Interviewer: The target is a winged helix DNA-binding protein from a Nitrososphaerota archaeon, possibly just one domain of it: MSKQKYRSEIGIVLDILNLLESGGQDGVIISAISRTANESYNSVNQRCQKLVKGGLITHERNSKNCRYAITEKGIKFAAVLRQFADTVKLLDIRY

The starting nanobody, numbered sequentially along its chain, is: QVQLVESGGGLVQAGGTLKLSCAASGSISDLDAMAWYRQAPGKQRELVASIFSYIGESYADSVKGRFTISKDNAENTLYLRMNSLKPEDTAVYYCKARKIVDYSSEHYWGQGTQVTVSS

The predicted pose of the binder on its target:
């Protein structure tokens, strides 16, 4: 049986948040996000818009190339997701 | 609008100490992060240290252990204490603040303060 749909999307979100955390206050352009998520521009953009609405990341105004930066809330959420992922890996639980 | 005014720069001998200040004023209640950047002649502006309002501090490798960023929330003033200064630290130091408005980030910069470290 597959438990992977929810877990797969969470994994993609964590990869994005980890990348954005490395970009600090200045953020990361969407092309780099697309490469990390291994997803098309349109799919990544839609995903990032959800994260913006949730307050986890912010869209940088006046950027030529769609730039996103992690917020305080996003850093906290990424830490929770990392703890979750580490625990499921330690217990050899598929998600 | 947010206004940032740096002070505390100057000329100091290698091994010396300086403390920079950045006073923030204006519509400052929504600032979620502040930082110090520096720019030496002929180089790109680089991040020196940053502070998020709740998670603490981050530093460039070149200044770790020598520089300390802090913020006085009552005075709305960001500080950079620079110890064991080296000639390589010579630059104009800029204060930066980030404000989040309507799901977008806005960035504000001070005008800079010169730090010169002589041998």
């Amino acid at each position: 049986m597959s438990k992977q749909k929810y877990r797969s999307e969470i994994g993609i979100v964590l990869d994005i948040l980890n990348l954005l955390e490395s970009g600090g206050q200045d953020g990361v352009i969407i092309s780099a996000i697309s490469r990390t998520a291994n997803e098309s521009y349109n799919s990544v953009n839609q995903r990032c818009q959800k994260l913006v609405k949730g307050g986890l990341i912010t869209h940088e105004r006046n950027s030529k190339n769609c730039r996103y930066a992690i917020t305080e809330k996003g850093i906290k959420f990424a830490a929770v997701l990392r703890q979750f992922a580490d625990t499921v890996k330690l217990l050899d639980i598929r998600y | 609008q947010v206004q940032l005014v740096e002070s505390g720069g100057g000329l100091v001998q290698a091994g010396g100490t300086l403390k920079l200040s950045c006073a923030a004023s204006g519509s400052i209640s929504d600032l979620d992060a502040m930082a110090w950047y520096r720019q030496a002649p002929g180089k790109q502006r680089e991040l020196v240290a940053s502070i998020f309002s709740y998670i603490g501090e981050s530093y460039a490798d070149s200044v770790k252990g020598r520089f300390t960023i802090s913020k006085d929330n009552a005075e709305n003033t960001l500080y950079l204490r620079m110890n064991s200064l080296k000639p390589e630290d010579t630059a104009v130091y800029y204060c930066k603040a980030r404000k989040i408005v309507d799901y977008s980030s806005e960035h504000y910069w001070g005008q800079g303060t010169q730090v010169t470290v002589s041998s």

Designer: All structures and effects here come from a prediction model rather than measurement, and real binding may differ.

Interviewer: Step 1 makes p.Ser104Tyr and p.Ser105Gln in the binder's CDR3. What happens?

Designer: Ser104 rests against target Arg61, while Ser105 hydrogen-bonds to Thr58 and His59 on a target strand. Predicted affinity falls, and no reliable binding mode emerges. Larger side chains may crowd the strand. The starting design remains our template, the best so far.

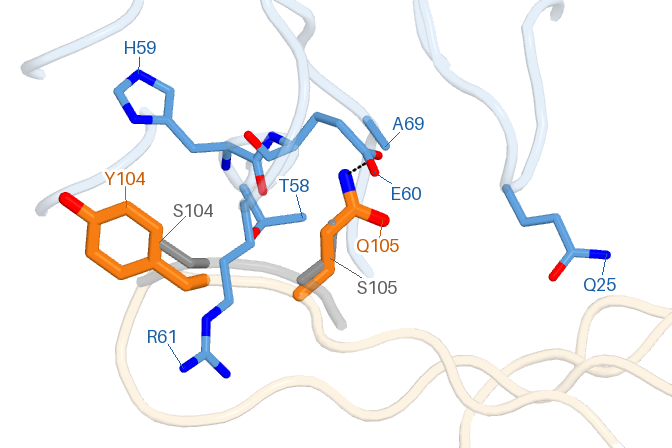
The swaps p.Ser104Tyr and p.Ser105Gln near target Thr58, His59 and Arg61, with old side chains gray, new ones orange and target residues blue. Only one of the repeated predictions is pictured each time, with dashes for its possible hydrogen bonds; the text counts only contacts that most of the models share.

Interviewer: What about step 2, with p.Phe52Gly, p.Ile100Leu and p.Asp102Asn?

Designer: Phe52 in CDR2 lies against target Gln25 and Ile75. In CDR3, Ile100 meets target Thr71 and Asp102 has no lasting partner. The variant comes out behind in the prediction, so the template stays. Its placement is uncertain, perhaps because glycine leaves the hydrophobic Ile75 uncovered.

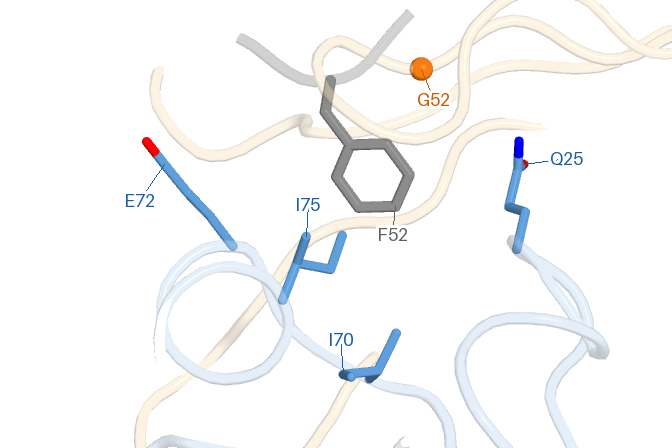
The swap p.Phe52Gly near target Gln25 and Ile75.

Interviewer: Step 3 pairs p.Ser53Asn with p.Tyr103Gly.

Designer: Ser53 in CDR2 hydrogen-bonds to target Glu72. Tyr103 in CDR3 leans on target Val52 and Lys53, and its backbone bonds to target Thr58 and His59. Predicted affinity rises, making this the template. Asn53 only grazes Glu72, but Gly103 keeps the backbone bonds. Binder Ile55 gains contact with target Glu72 and Lys76, and Ile100 with Thr58, though some other packing goes. Shedding the ring may let the loops settle better, but neither swap is tested alone.

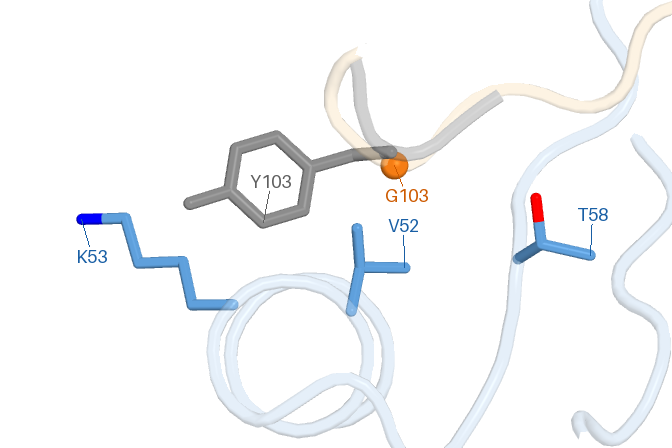
The swap p.Tyr103Gly near target Val52, Lys53 and Thr58.

Interviewer: And step 4, p.Ala33Ser with p.Ser104Thr?

Designer: Ala33 in CDR1 sits against Gln25 in a target loop, and Ser104 now just brushes target Thr58 and His59. Predicted affinity is about unchanged, so the template stands. Ser33 adds a hydrogen bond to Gln25 and Thr104 reaches target Arg61, but binder Arg98 loses its bond to the Gln25 backbone. These may cancel out.

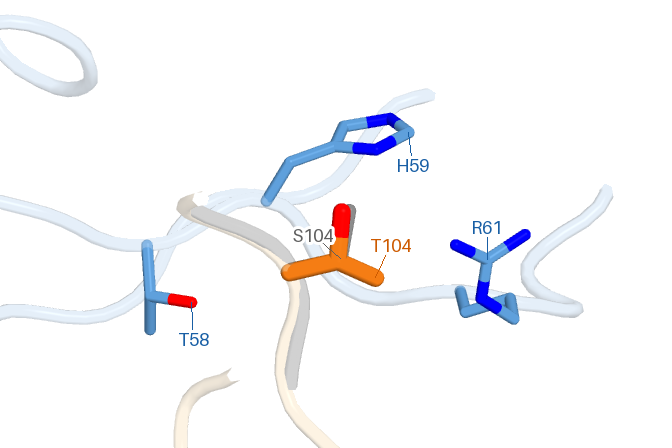
The swap p.Ser104Thr near target Thr58, His59 and Arg61.

Interviewer: Step 5 makes p.Ile51Asn and p.Phe52Met in CDR2.

Designer: Ile51 skims target Gln25, while Phe52 covers target Thr71, Glu72 and Ile75. The pair is expected to reduce affinity and is dropped. Asn51 has no steady partner, Met52 turns toward target Gly24 and Gln25, and binder residues 54 and 55 lose contacts with Glu72. A flat ring may hold CDR2 against this helix better than a flexible chain.

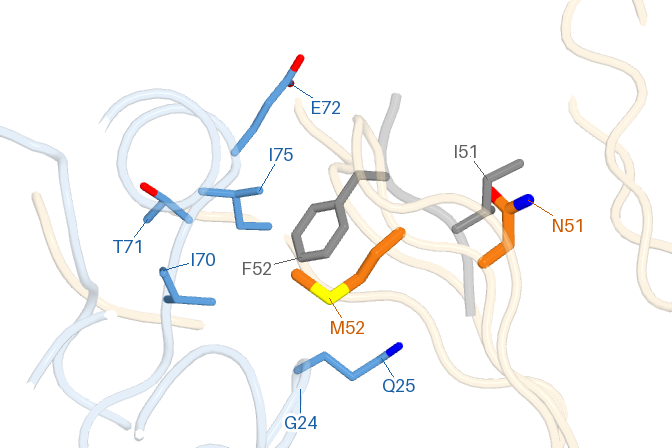
The swaps p.Phe52Met and p.Ile51Asn near target Gly24, Gln25, Glu72 and Ile75.

Interviewer: How does step 6 fare, with p.Ile51Thr and p.Ser105Glu?

Designer: Ile51 has only that faint contact, whereas Ser105 bonds to target Thr58 and pairs backbones with His59. Predicted affinity is far lower, and the template stays. The binder finds no dependable position. Glutamate may be too long here, and target Glu60 could repel it.

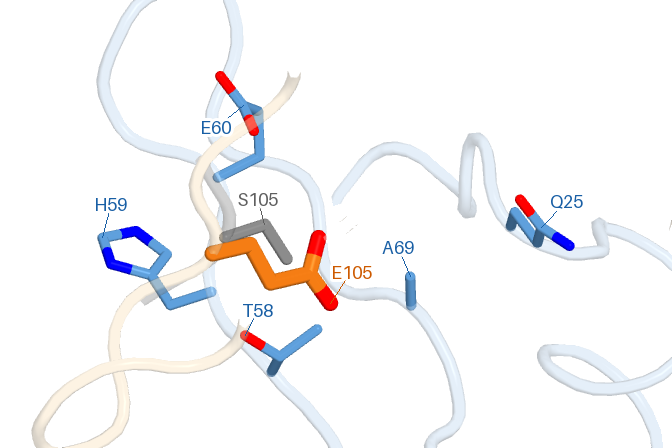
The swap p.Ser105Glu, overlaid on the template's pose, near target Thr58, His59 and Glu60.

Interviewer: Step 7 combines p.Ser50Arg and p.Ser105Gly.

Designer: Ser50 in CDR2 hardly reaches target Gln25, and Ser105 bonds to target Thr58 through both hydroxyl and backbone. This comes out behind in the prediction and is set aside. Arg50 lies against Gln25 and Gly105 still pairs with target His59, but binder residues 103 and 105 lose their bonds to Thr58. The serine hydroxyl probably helps align the loop.

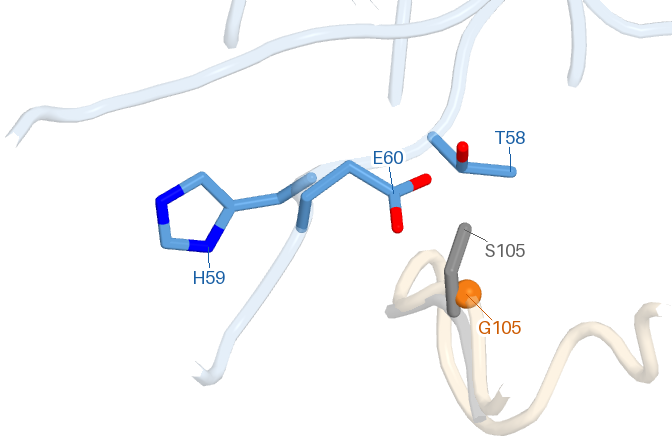
The swap p.Ser105Gly near target Thr58, His59 and Glu60.

Interviewer: What do p.Ile100Tyr and p.Ser105Asn do in step 8?

Designer: Ile100 nestles against target Thr58 and Thr71, with Ser105 bonded to the same Thr58. Predicted affinity falls sharply, leaving the template in place. No convincing complex forms, possibly because both replacements need more room.

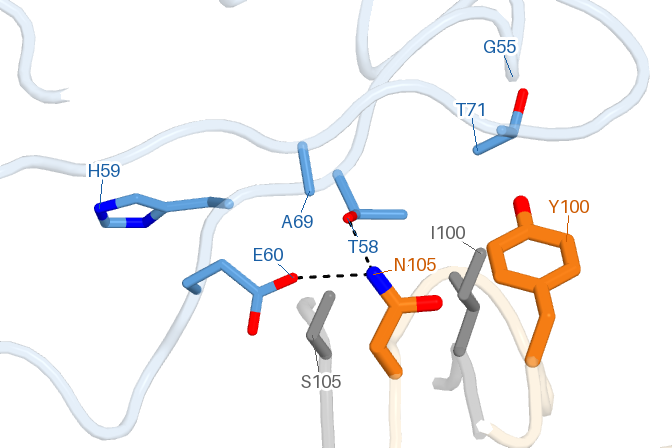
The swaps p.Ser105Asn and p.Ile100Tyr near target Thr58, His59 and Thr71.

Interviewer: Step 9 brings p.Asn53Arg, p.Ile100Phe and p.Gly103Asp.

Designer: Asn53 grazes target Glu72, Ile100 meets the two target threonines, and Gly103 bonds to the strand. The trio comes out far behind in the prediction and is discarded. With the docking unresolved, crowding in CDR3 is only a guess.

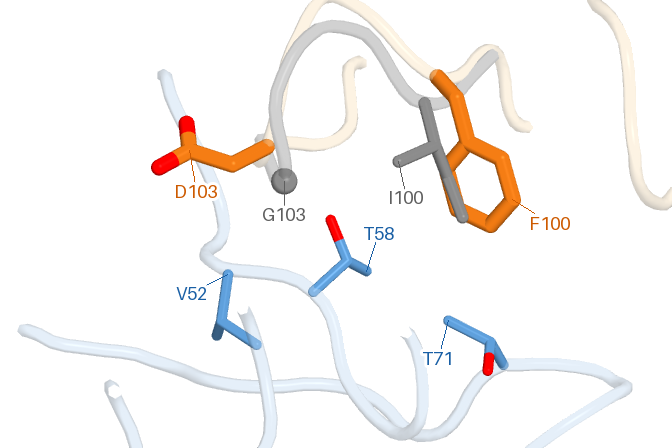
The swaps p.Gly103Asp and p.Ile100Phe near target Val52, Thr58 and Thr71.

Interviewer: Step 10 changes CDR1, with p.Asp32Tyr and p.Ala35Lys.

Designer: Asp32 lightly touches target Thr71 and Glu72, and Ala35 does likewise with target Gln25. The swaps are expected to reduce affinity greatly, so neither is kept. No trustworthy pose results. Such faint contacts don't explain the loss, though added bulk could distort the binder.

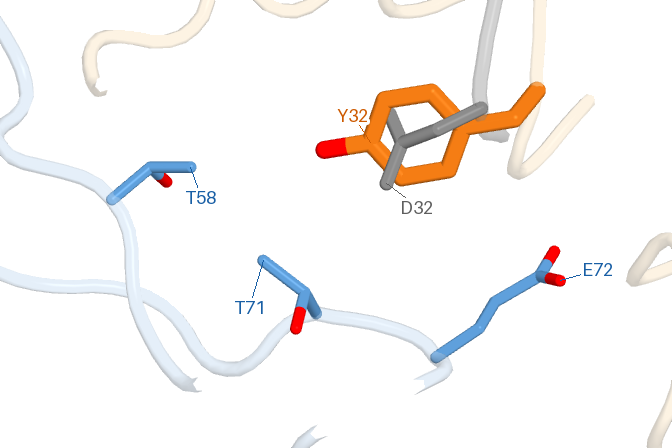
The swap p.Asp32Tyr near target Thr58, Thr71 and Glu72.

Interviewer: And p.Asp32Trp with p.Ser104Gly, in step 11?

Designer: Both old residues are marginal, Asp32 by target Thr71 and Glu72, Ser104 by the strand. Predicted affinity is much lower, and the template holds. The binder's position is again unclear. Both variants with a ring at 32 fare poorly, hinting at limited space, though glycine might also loosen CDR3.

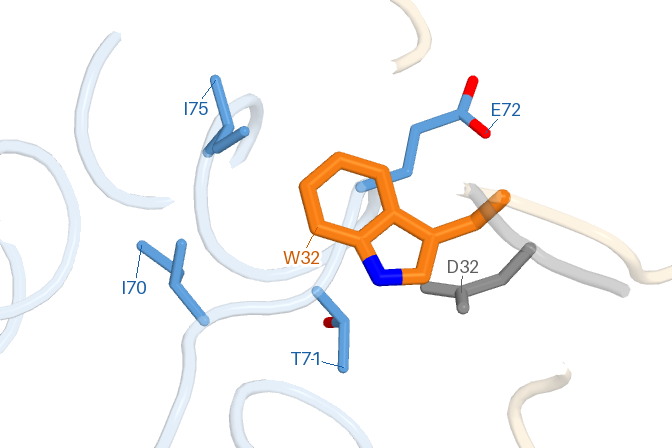
The swap p.Asp32Trp near target Thr71, Glu72 and Ile75.

Interviewer: Step 12 makes p.Tyr54Glu, p.Ile55Val and p.Ser104Glu.

Designer: In CDR2, Tyr54 and Ile55 bond through their backbones to target Glu72, and Ile55 also lies against target Ile75 and Lys76. Ser104 brushes the strand. The set is expected to enhance affinity and becomes the template. Glu54 forms a salt bridge with Lys76, Val55 preserves isoleucine's contacts, and Glu104 hydrogen-bonds to target His59. The new polar pairings plausibly outweigh the cost of placing Glu54 near the like-charged Glu72, but the credit can't be divided.

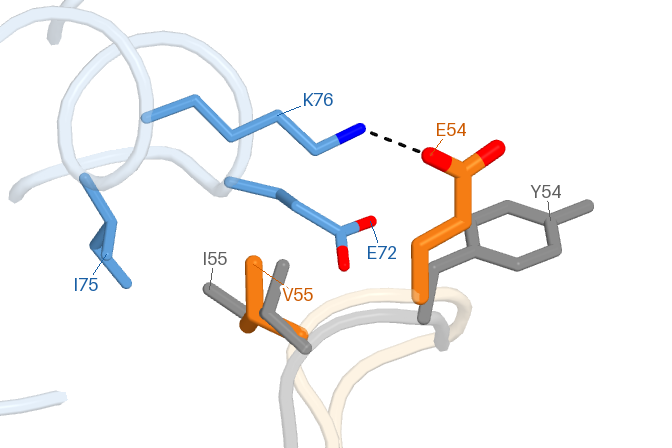
The swaps p.Ile55Val and p.Tyr54Glu near target Glu72, Ile75 and Lys76.

Interviewer: What follows from p.Ile51Thr, p.Phe52Arg and p.Ser105Lys in step 13?

Designer: Ile51 skims target Gln25, Phe52 covers target Glu72 and Ile75, and Ser105 now bonds to target Glu60 too. Predicted affinity falls steeply, so the template stays. Charge matching looks plausible on paper, yet no stable placement appears. Losing both the ring and the hydroxyl may cost too much.

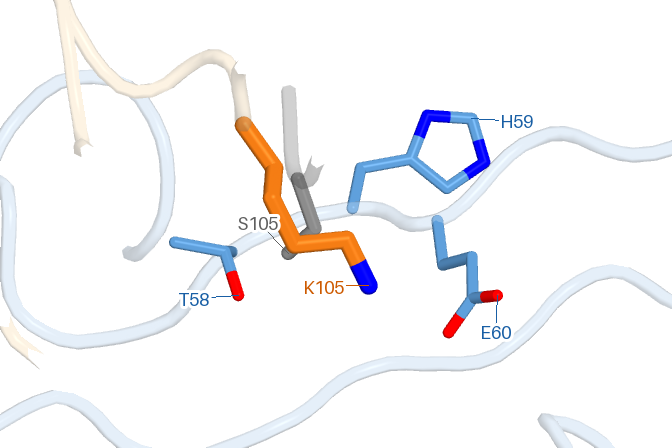
The swap p.Ser105Lys near target Thr58, His59 and Glu60.

Interviewer: Step 14 pairs p.Val55Thr with p.Ser105Arg.

Designer: Val55 lies on the target helix at Glu72, Ile75 and Lys76, and Ser105 grips the strand. This lands far behind in the prediction and is dropped. The complex is poorly defined. Threonine puts a polar group into a hydrophobic contact, and arginine may not fit.

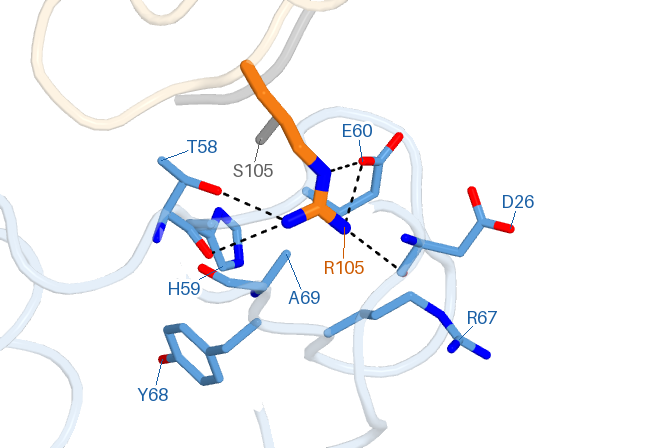
The swap p.Ser105Arg near target Thr58, His59 and Glu60.

Interviewer: Step 15 introduces p.Asn53Glu and p.Gly103Glu.

Designer: Asn53 sits just by target Glu72, and Gly103 bonds to target Thr58 and His59. Predicted affinity is far lower, with no credible pose, and the template remains. Glu53 could repel Glu72. Size alone at 103 is a weak explanation, since tyrosine fits there in the starting design.

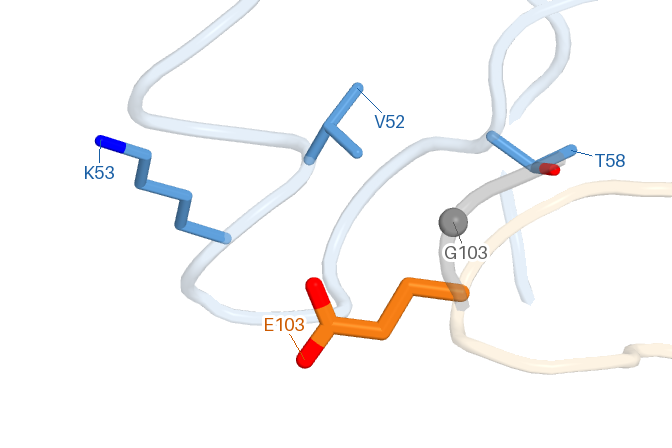
The swap p.Gly103Glu, overlaid on the template's pose, near target Val52, Lys53 and Thr58.

Interviewer: How about step 16, p.Met34Ile with p.Ile100Gly?

Designer: Met34 in CDR1 bonds through its backbone to target Gln25, and Ile100 spans target Thr58 and Thr71. A large fall in predicted affinity rules the pair out. The docking is uncertain, and glycine may leave a gap. With larger residues also faring poorly at 100, shape seems to matter there.

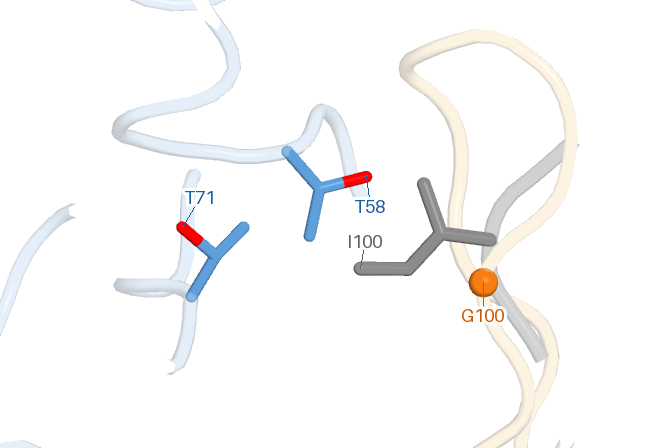
The swap p.Ile100Gly near target Thr58 and Thr71.

Interviewer: Step 17 makes p.Arg98His and p.Ser105Lys.

Designer: Arg98 in CDR3 hydrogen-bonds to the backbone of target Ile70, and Ser105 to target Thr58, His59 and Glu60. The swaps are expected to reduce affinity sharply, so the template stands. His98 loses the Ile70 bond. Lys105 forms a salt bridge with Glu60, and binder Glu104 another with target Arg61, but residues 103 to 105 lose their hydrogen bonds to the strand. Salt bridges apparently can't make up for these losses.

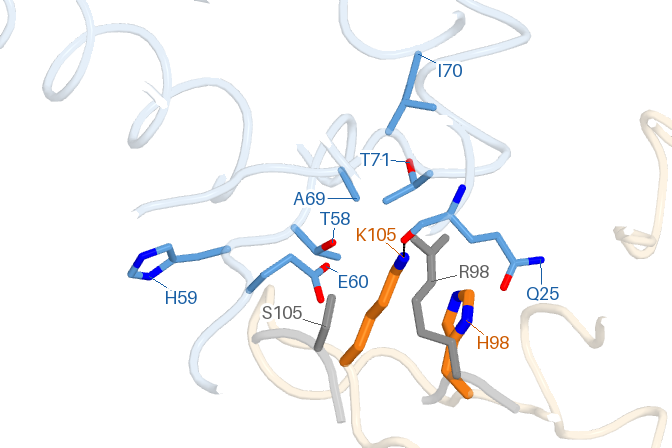
The swaps p.Ser105Lys and p.Arg98His near target Thr58, His59, Glu60 and Ile70.

Interviewer: Step 18 makes p.Phe52Tyr and p.Ser58Arg in CDR2.

Designer: Phe52 covers target Glu72 and Ile75, while binder Ser58 has no regular partner. Predicted affinity is higher, and this becomes the template. Tyr52 keeps the ring's contacts, and Arg58 forms a salt bridge with Glu21 on a target helix. Binder Asn53 and Lys96 gain hydrogen bonds to target Glu72 and Gln25, respectively. Adding a charge pair while preserving the packing probably helps, though the swaps aren't separated.

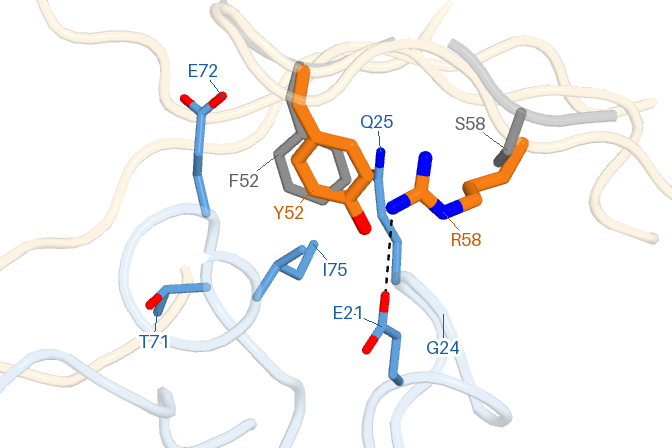
The swaps p.Phe52Tyr and p.Ser58Arg near target Glu21, Glu72 and Ile75.

Interviewer: And step 19, p.Arg58Ile with p.Ser105Phe?

Designer: Arg58 holds that salt bridge, and Ser105 bonds to target Thr58, His59 and Glu60. The variant comes out far behind in the prediction and isn't kept. Ile58 finds no partner. Phe105 rests on target Thr58, Ala69 and Thr71 and retains backbone pairing, but binder Ile100 loses contact with Thr58. The ring's packing seems not to repay the lost polar bonds.

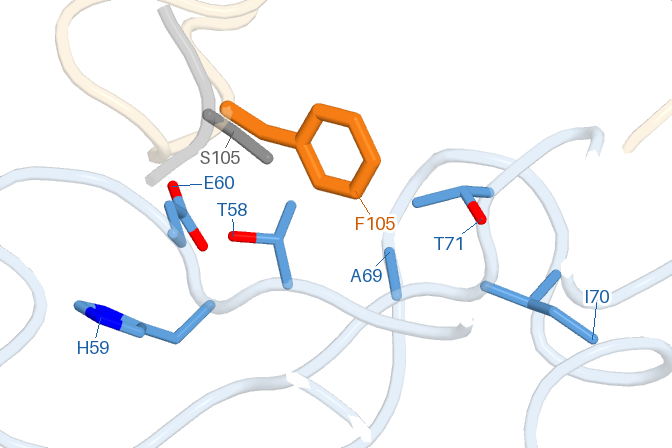
The swap p.Ser105Phe near target Thr58, Ala69 and Thr71.

Interviewer: Which design is best overall?

Designer: The template from step 18, with a confidently modelled interface and far higher predicted affinity than the start. It carries p.Phe52Tyr, p.Ser53Asn, p.Tyr54Glu, p.Ile55Val, p.Ser58Arg, p.Tyr103Gly and p.Ser104Glu: QVQLVESGGGLVQAGGTLKLSCAASGSISDLDAMAWYRQAPGKQRELVASIYNEVGERYADSVKGRFTISKDNAENTLYLRMNSLKPEDTAVYYCKARKIVDGESEHYWGQGTQVTVSS

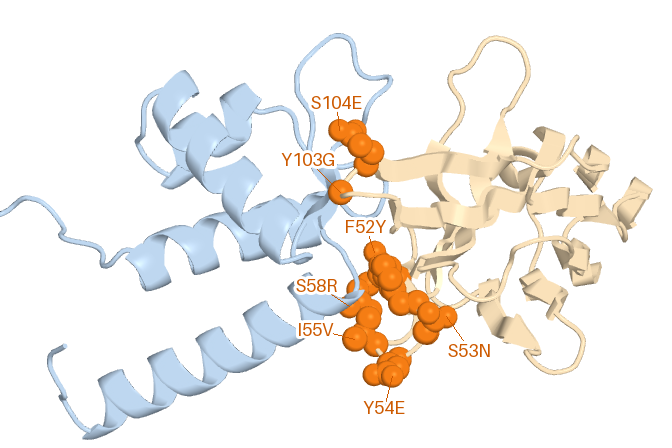
The final complex, with the target pale blue, the binder pale orange and side chains that differ from the start as orange spheres.

Interviewer: What does this target want from a binder?

Designer: The predictions favor a CDR3 that hydrogen-bonds along the target strand at Thr58 and His59, with glycine at 103, glutamate at 104 and a small hydroxyl at 105. Every variant replacing Ser105 comes out behind in the prediction, though always alongside another swap. Binder Ile100 supplies branched packing against target Thr58 and Thr71, and Arg98 reaches the backbone of target Ile70.

On the target helix bearing Glu72 and Ile75, the predictions favor an aromatic ring at binder 52 and a branched hydrophobic residue at 55. Around these, an acid at 54 suits target Lys76, and arginine at 58 suits target Glu21. Binder Met34, Tyr37 and Lys96 hold the target's Gln25 and Asp26 loop through hydrogen bonds.

The modelled results argue against rings at binder 32, losing the ring at 52, reshaping 100, and trading the strand's hydrogen bonds for salt bridges or bulk.